Scientist: The target is a UPF0339 protein from the bacterium Neptunitalea chrysea, and the chain shown may be only one domain of it. The binder is a nanobody, numbered straight along its chain rather than by an antibody scheme.
Target sequence: MNLVSLREKHLIMFKIDKTIDRVYFTLNAEHGKILLTSIPFTNEEDALLASNSCSEIIKKKSGIERKTSSNGKFHFIVKNTDGTILAQSEEYTSEAGMQNNIEAIRKLASK
Starting nanobody: QVQLQESGGGLVQAGGSLRLSCAASGHTSGIIHMGWFRQAPGKEREFVGAIVVLIGVTSYADSVKDRFTISRDNAKNTVYLEMNNLKPEDTAVYYCAALARVYDSGGSSSLTEYWGQGTQVTVSS

Predicted structure:
């Protein structure tokens, strides 16, 4: 997949956000709620490539890890096949809320 | 709103060590990343290092990665920068920054940056 194709996929599925010196991707629901936020990247190209990897992992249902936070809340992370973490969810007060958001990202990725 | 307060800056001799702290207050539950930037006189502000809050993953600028360590006290919403083997070129104002997820009234959310006021680190030879 070339960079032009990745940017087109980004517009449909992921948003690239830039700060002063870091780049992130987010996965947003149709109503604009952020479902996932990436780790920081140094440049847009790395963030775009990582967002594509994140999308493929979500589609394959292989790299989503469910976690309990130290405060007893729940979150999930998306890991690459080499074990590196790509993105994290917000915290949820219940496993059901976490599961609903996992299903939401799977629906977005399957478009 | 998130407020960030740095502390621990000062004058130190080359080869010495210093620990900076950044305490976050306000609506801290939305904080995703916290990190450190620095700006020397006449230079652009540059990235020093960051931590991803929930998972503890750290990253560093190449110029500091063997000398500086970021850690976090999750219970206190405080991030630390341990600076070792300091050099005159580390002289700068050090800023704490946080990236936070913020909801609007319509249920949308966005990422917002918050910055501290900075703390001076001066390394003398």
């Amino acid at each position: 997949m070339n960079l032009v194709s990745l940017r087109e996929k980004h517009l449909i599925m992921f948003k690239i956000d830039k700060t002063i010196d870091r780049v992130y991707f987010t996965l947003n629901a149709e109503h604009g709620k952020i479902l996932l936020t990436s780790i920081p990247f140094t440049n847009e190209e790395d963030a775009l490539l990582a967002s594509n990897s994140c999308s493929e992992i979500i589609k394959k249902k292989s790299g989503i890890e469910r976690k309990t936070s130290s405060n007893g809340k729940f979150h999930f992370i998306v890991k690459n096949t080499d074990g590196t973490i790509l993105a994290q969810s917000e915290e949820y007060t219940s496993e059901a809320g976490m599961q609903n958001n996992i299903e939401a990202i799977r629906k977005l990725a399957s478009k | 709103q998130v407020q960030l307060q740095e502390s621990g800056g000062g004058l130190v001799q080359a080869g010495g060590s210093l620990r900076l702290s950044c305490a976050a207050s306000g609506h801290t539950s939305g904080i995703i990343h916290m990190g450190w930037f620095r700006q020397a006189p006449g230079k652009e502000r540059e990235f020093v290092g960051a931590i991803v809050v929930l998972i503890g993953v750290t990253s560093y600028a190449d110029s500091v990665k063997d000398r500086f360590t970021i850690s976090r006290d999750n219970a206190k919403n405080t991030v630390y920068l341990e600076m070792n083997n300091l050099k005159p070129e580390d002289t700068a104002v050090y800023y704490c920054a946080a990236l936070a997820r913020v909801y609007d009234s319509g249920g949308s959310s966005s990422l917002t940056e918050y910055w501290g006021q900075g703390t001076q680190v001066t390394v003398s030879s």
What does the site look like?

Colleague: It mixes strands and loops. Y24, T26, T37, H75 and Q88 of the target lie in strands; I20, R22, G32, I34, P40 and E90 lie in loops. So there are greasy patches, exposed backbone and charges of both signs. Structures and outcomes alike are computed, not measured: each effect on binding is judged from a predicted complex and how its interface scores.

Scientist: Start in CDR1. H33 packs on the target's Y24, I39 and P40, and its side chain hydrogen-bonds to the backbone of S38. What does H33→E do?

Colleague: The swap is predicted to be neutral, so the starting design stays the current lead. E33 gives up S38 and I39 but forms a salt bridge with the target's R22 and a hydrogen bond to Y24, while keeping P40. The binder's R45 also gains a salt bridge with the target's D21. Perhaps the new charge pairing roughly pays for the lost contacts.

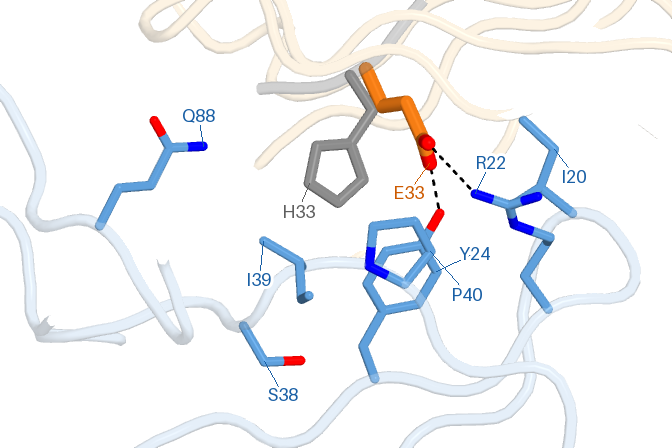
Close-up of H33→E with the old side chain in gray, the new one in orange and target residues, including R22, Y24, S38 and P40, in blue. In every panel, a dashed line is a polar contact in that particular model; the description keeps to bonds found in a majority of the models.

Scientist: Now CDR3 of that same starting design. R101 packs on the target's I34 and E90. What about R101→I?

Colleague: Predicted affinity rises, and this design becomes the current lead. I101 keeps the contact with the target's I34 and drops E90; nearby, the binder's S109 no longer packs on I34. The contact list gets shorter, so it doesn't explain the gain by itself. One plausible reason is that an uncharged, greasy side chain suits I34 better than arginine does.

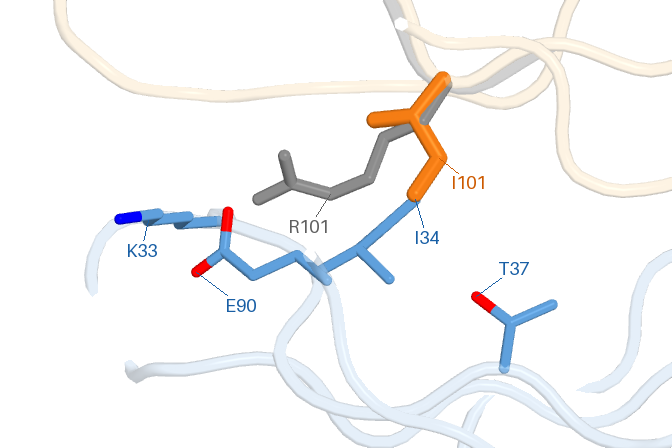
Close-up of R101→I with the target's K33, I34, T37 and E90.

Scientist: The next round brings back the CDR1 swap with a partner in CDR3: H33→E + E113→A. E113 hydrogen-bonds to the target's T19 and packs on I20.

Colleague: The pair is predicted to be advantageous and is carried forward. E33 again pairs with the target's R22 and hydrogen-bonds to Y24. A113 keeps only a faint touch on T19 and I20. Elsewhere, the binder's S59 gains a hydrogen bond to R22, and L111 packs on Y24. The opposite charges of E33 and R22 probably help, but H33→E made no difference in the starting design, so the credit can't be assigned to either swap.

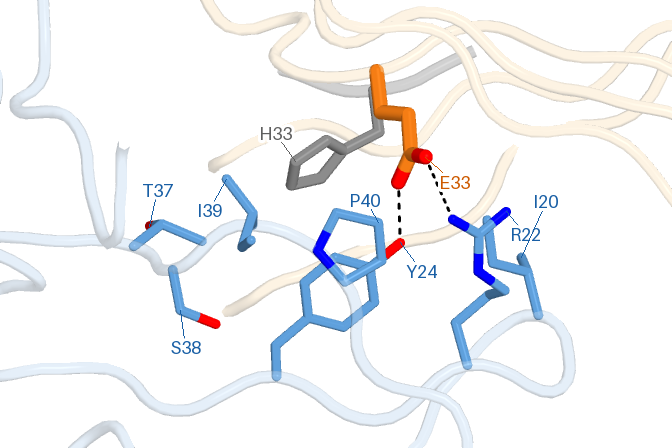
Close-up of H33→E, made here with E113→A, showing the target's R22, Y24, S38 and P40.

Scientist: Staying in CDR3, S108 packs on the target's G32 and its side chain hydrogen-bonds to that residue's backbone. L111 packs on D17, Y24, T26, I34 and T37. What happens with S108→A + L111→P?

Colleague: It is predicted to be severely damaging, and the current lead stands. A108 makes only slight contact with the target's H31 and G32. P111 keeps D17 and gains a hydrogen bond from its own backbone to T19, but loses the other four partners. The lost greasy contact at 111 is a likely cause, though the two swaps aren't separated here.

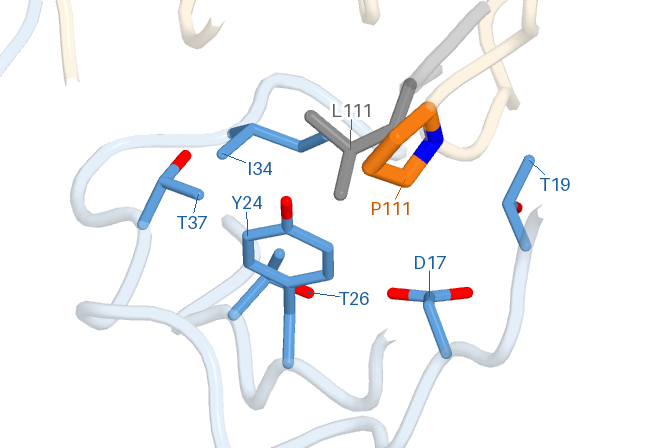
Close-up of L111→P, made with S108→A, showing the target's D17, Y24, T26, I34 and T37.

Scientist: S109 sits between those two. It shares a backbone-to-backbone hydrogen bond with the target's G32, and its side chain bonds to the backbone of I34. What about S109→R?

Colleague: Predicted affinity falls sharply, so the lead is unchanged. The model doesn't place R109 reliably, so no contact can be credited to it. Arginine is much larger than serine and carries a charge; possibly it can't settle where the small side chain sat.

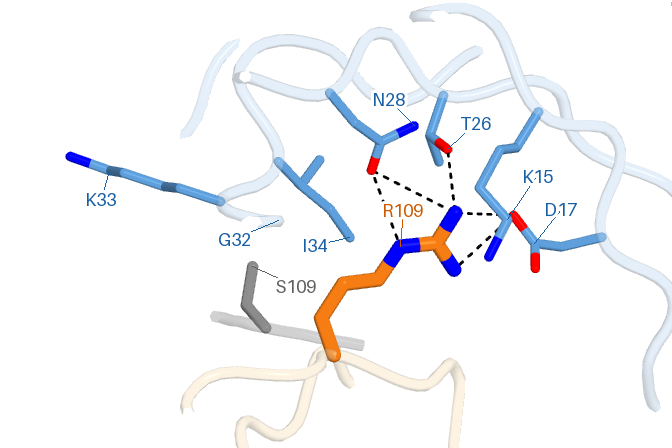
Close-up of S109→R with the target's D17, G32, K33 and I34.

Scientist: And S108→P, on its own?

Colleague: This one is expected to reduce affinity, and it is not kept. P108 still packs on the target's G32, but the side-chain hydrogen bond to G32's backbone is gone, since proline's side chain can't form one. Proline also stiffens the loop. Either could contribute, and the contacts don't say which.

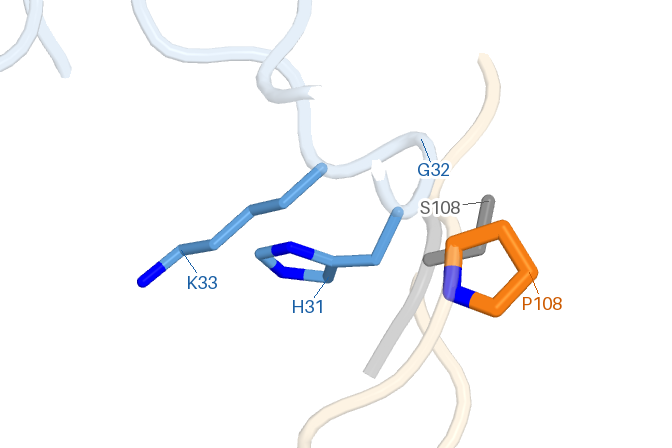
Close-up of S108→P with the target's H31, G32 and K33.

Scientist: Then a pair across two loops: V57→L + S108→A. V57, in CDR2, has no steady contact with the target.

Colleague: It is predicted to be helpful, and the pair enters the current lead. L57, a longer greasy side chain, now packs on the target's I39. A108 keeps its packing on G32 without serine's hydrogen bond, so that bond doesn't look essential. The binder's L54 loses its contact with Q88. The new greasy contact at 57 may drive the gain, but neither swap is tested alone.

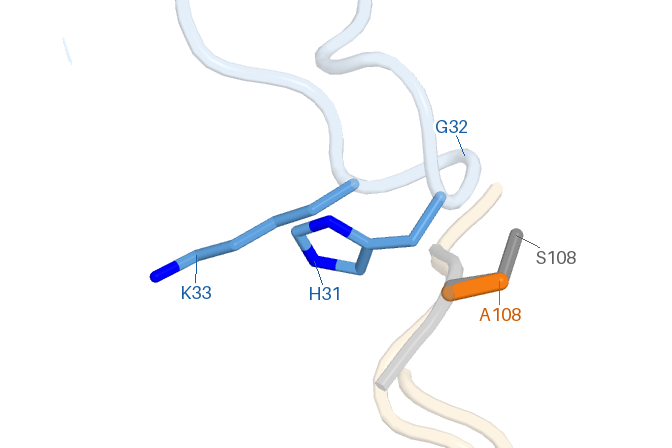
Close-up of S108→A, made with V57→L, showing the target's H31, G32 and K33.

Scientist: L54, also in CDR2, packs on the target's H75 and E91. Try L54→S + S109→A.

Colleague: The pair is predicted to be badly harmful, and the lead holds. S54 keeps H75 and swaps E91 for a hydrogen bond to Q88. A109 keeps the backbone bond with G32 but not the side-chain bond to I34's backbone, which alanine can't make. Contacts also thin out nearby: A108 loses G32, and L111 loses T26 and I34. The damage can't be split between the two swaps.

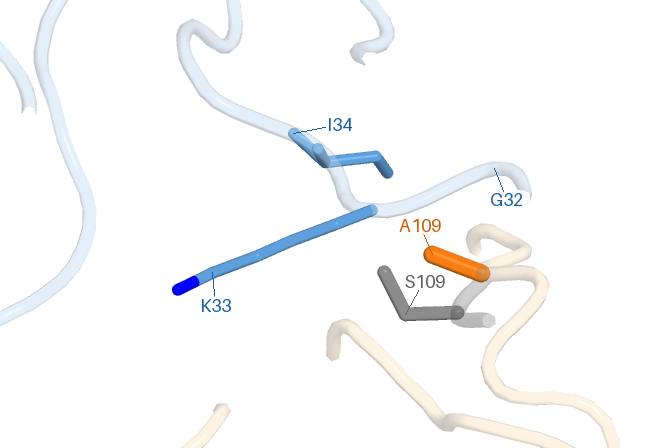
Close-up of S109→A, made with L54→S, showing the target's G32, K33 and I34.

Scientist: What about L54→A + G107→W? G107, in CDR3, only grazes the target's H31 and K33.

Colleague: Predicted affinity drops steeply, and nothing is carried forward. A54 still packs on the target's H75 but no longer reaches E91, as expected of a shorter side chain. W107, for all its bulk, makes no more of H31 and K33 than glycine did. Which swap costs more is unresolved.

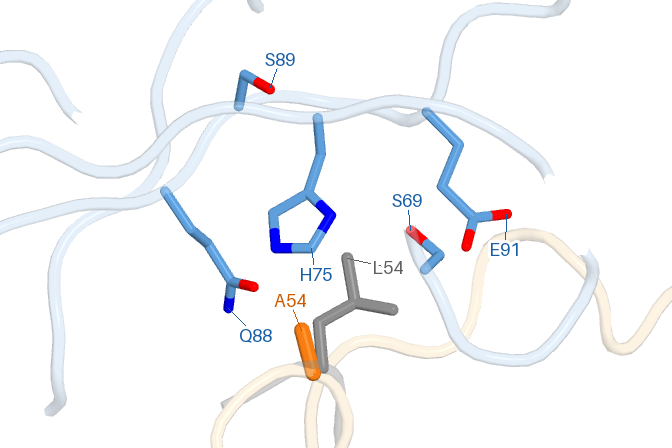
Close-up of L54→A, made with G107→W, showing the target's H75, Q88 and E91.

Scientist: L111→S, with nothing else changed?

Colleague: Alone, it is predicted to be highly damaging, so the lead keeps its leucine. S111 hydrogen-bonds to the target's D17 but loses its packing on Y24, T26, I34 and T37. Small gains elsewhere, L54 on Q88 and A113 on I20, don't make up for it. The likely reason is that a short, polar side chain can't replace leucine's broad greasy contact.

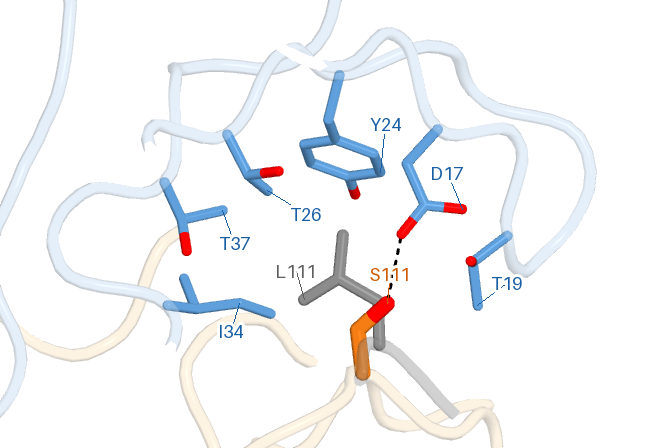
Close-up of L111→S with the target's D17, Y24, T26, I34 and T37.

Scientist: L99, at the other end of CDR3, packs on the target's T19 and Y24. How does L54→V + L99→D fare?

Colleague: It is expected to reduce affinity, and the lead stays put. D99 still packs on T19 and Y24 and adds hydrogen bonds to both, while V54 trades E91 for Q88. E33 also gains P40. Against that, L57 loses I39, and L111 loses T26 and I34. Those losses may outweigh the new polar bonds, but the pair doesn't show which swap is responsible.

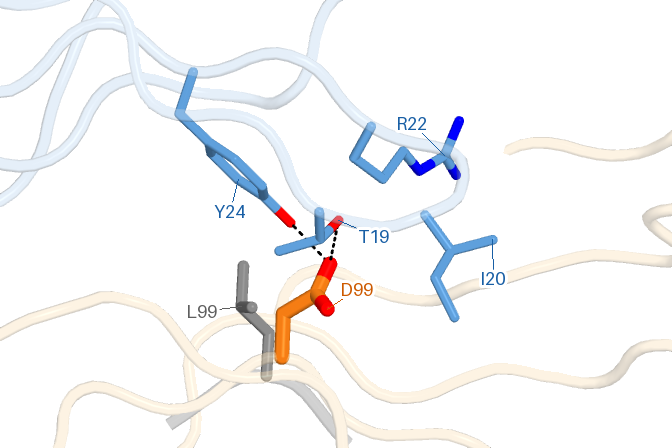
Close-up of L99→D, made with L54→V, showing the target's T19, I20, R22 and Y24.

Scientist: Now a reversal of two earlier swaps: E33→H + A113→E.

Colleague: Predicted affinity falls, and E33 and A113 remain. H33 packs on the target's Y24 again and bonds to S38's backbone, and E113 recovers T19 and I20. The salt bridge to R22 disappears, as does S59's hydrogen bond to R22. This agrees with the earlier gain from the same pair, and losing the charge pairing is a reasonable suspect.

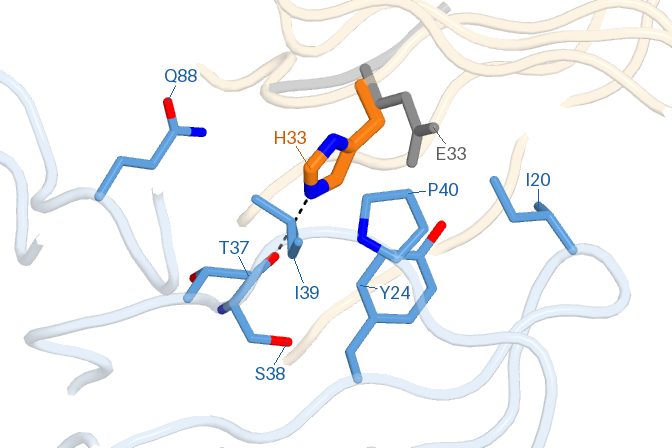
Close-up of E33→H, made with A113→E, showing the target's Y24, S38, I39 and P40.

Scientist: I32, in CDR1, packs on the target's T37. Combine I32→M + L111→Y.

Colleague: The combination is predicted to be harmful, and it is dropped. M32 leaves T37 for Q88. Y111 holds I34 and T37 and adds a hydrogen bond to T37, but loses D17, Y24 and T26. Tyrosine is larger and more polar than leucine, which may suit this spot less well, though I32→M could share the blame.

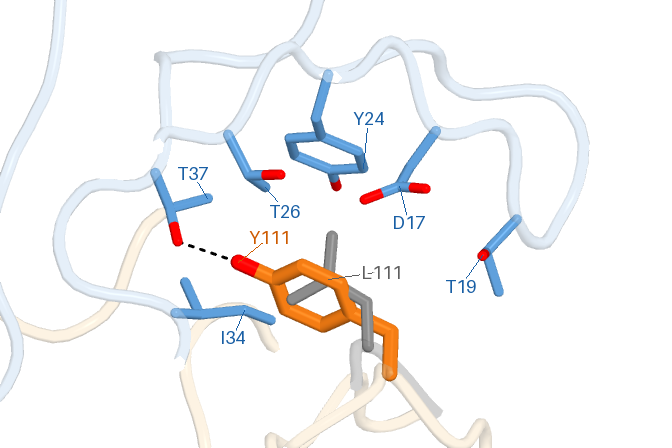
Close-up of L111→Y, made with I32→M, showing the target's D17, Y24, T26, I34 and T37.

Scientist: In CDR2, I55 packs on the target's I85. What of I55→L + G107→N?

Colleague: The pair is predicted to be tolerated, with no real change, so the lead stays as it is. L55 keeps I85 and adds Q88, N107 still only brushes H31 and K33, and L57 loses I39. Isoleucine and leucine are alike in size and greasiness, which fits the flat result.

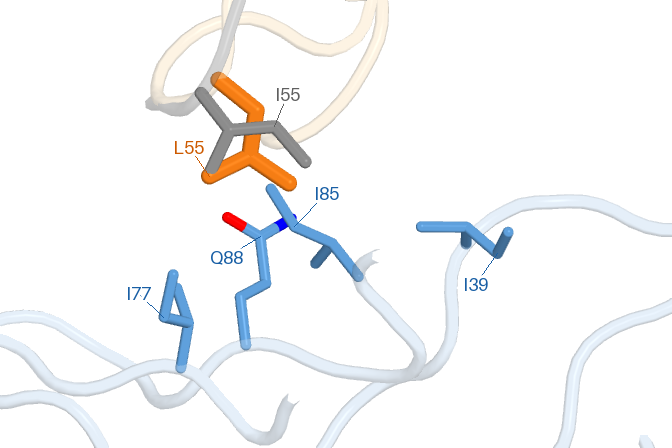
Close-up of I55→L, made with G107→N, showing the target's I39, I77, I85 and Q88.

Scientist: Position 33 again, with its charge flipped: E33→K + A108→S.

Colleague: It is predicted to be severely harmful, and the lead is untouched. K33 keeps a hydrogen bond to the target's Y24 but puts a positive charge close to the positive R22. S59 loses its bond to R22 too. S108 regains its hydrogen bond to G32's backbone, which evidently doesn't rescue the design. Repulsion at R22 is the likely problem, though the swaps come together.

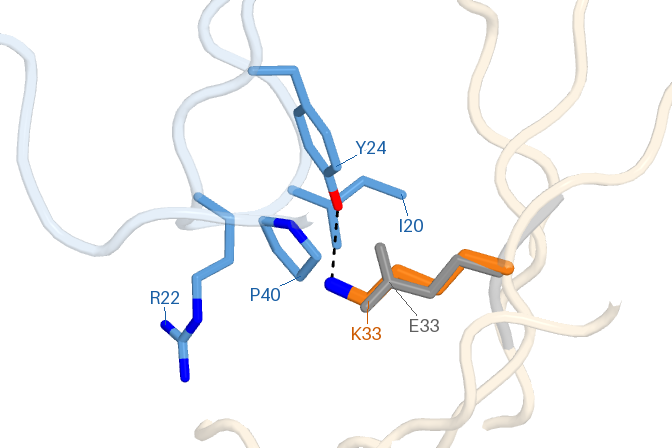
Close-up of E33→K, made with A108→S, showing the target's I20, R22, Y24 and P40.

Scientist: And S109→Y + L111→S?

Colleague: Predicted affinity falls heavily, and neither is kept. Y109 packs on the target's K15 and I34 and hydrogen-bonds to D17 and T26, but S109's bonds to G32 and I34 are lost. S111 offers one hydrogen bond to T19 in place of leucine's packing. The L111→S swap is already costly alone, so this round says little about tyrosine itself.

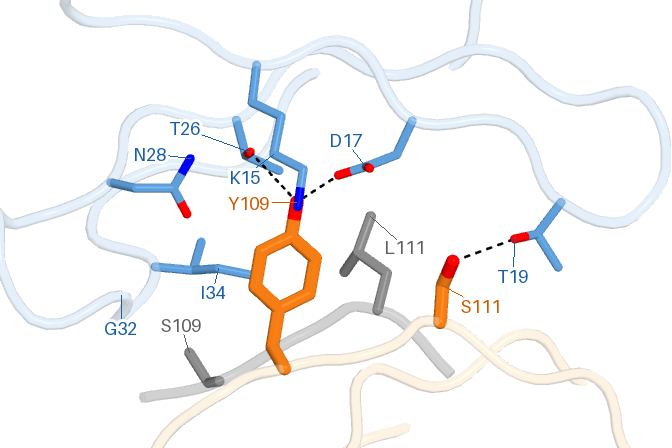
Close-up of S109→Y + L111→S with the target's K15, D17, T26, G32 and I34.

Scientist: Next, A97→S + G107→Q, both in CDR3. A97 has no steady contact with the target.

Colleague: The pair is predicted to be advantageous and becomes the current lead. Q107 now packs on the target's H31, where glycine had no side chain to offer. S97 makes only a faint touch on I20, while A113 packs on I20 and L111 loses Y24. The longer side chain at 107 may be what helps, but S97 isn't ruled out.

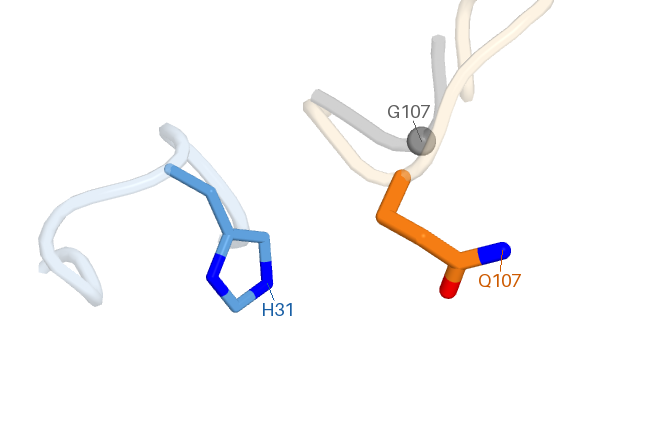
Close-up of G107→Q, made with A97→S, showing the target's H31.

Scientist: In this lead, L99 packs on the target's T19, I20 and Y24. What does L99→P + S109→A do?

Colleague: It is predicted to be severely damaging, so the lead survives. P99 keeps T19 and I20 but loses Y24. A109's backbone now bonds to K15 instead of G32, and L111 loses I34 and T37. New contacts from I32, V52 and L54 don't offset this. The loop's grip seems disturbed, but the contacts don't say which swap does it.

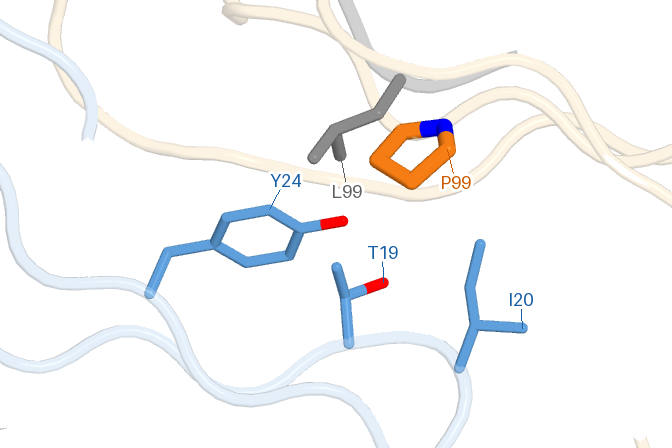
Close-up of L99→P, made with S109→A, showing the target's T19, I20 and Y24.

Scientist: That completes the rounds. Which design comes out best?

Colleague: The one from the A97→S + G107→Q round. It carries H33→E, V57→L, A97→S, R101→I, G107→Q, S108→A and E113→A, and its predicted affinity is far above the starting design's.
Final nanobody: QVQLQESGGGLVQAGGSLRLSCAASGHTSGIIEMGWFRQAPGKEREFVGAIVVLIGLTSYADSVKDRFTISRDNAKNTVYLEMNNLKPEDTAVYYCSALAIVYDSGQASSLTAYWGQGTQVTVSS

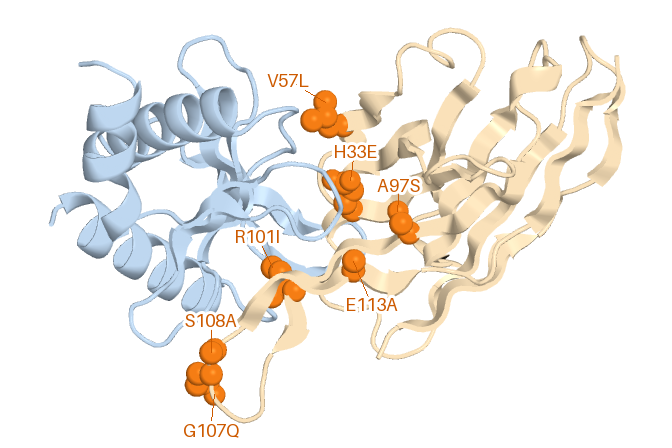
The whole final complex, with the target in pale blue, the binder in pale orange and the side chains that differ from the start as orange spheres.

Scientist: So what does this target want from a binder?

Colleague: The predictions favor a greasy side chain at 111, set among the target's T26, I34 and T37. Leucine serves best there: serine alone is very costly, and proline and tyrosine both sit in losing pairs. They also favor S109, which holds the backbone of G32 and I34. Arginine alone fails badly there, and alanine and tyrosine appear only in pairs that fall sharply.

At 33, an acid facing the target's R22 looks best, though its benefit shows only alongside A113. Avoid a positive charge there. At 101, isoleucine beats arginine on its own. At 108, stay small and avoid proline; alanine works in company with L57.

Other lessons are softer. Leucine at 57, to reach I39, and glutamine at 107, to reach H31, each arrive with a partner. Keeping leucine at 54 and 99 is prudent, since every replacement sits in a losing pair, but none is tested alone. Position 55 seems to accept isoleucine or leucine. Y103, which packs on K33 and hydrogen-bonds to E90, is never varied, so its importance remains a guess.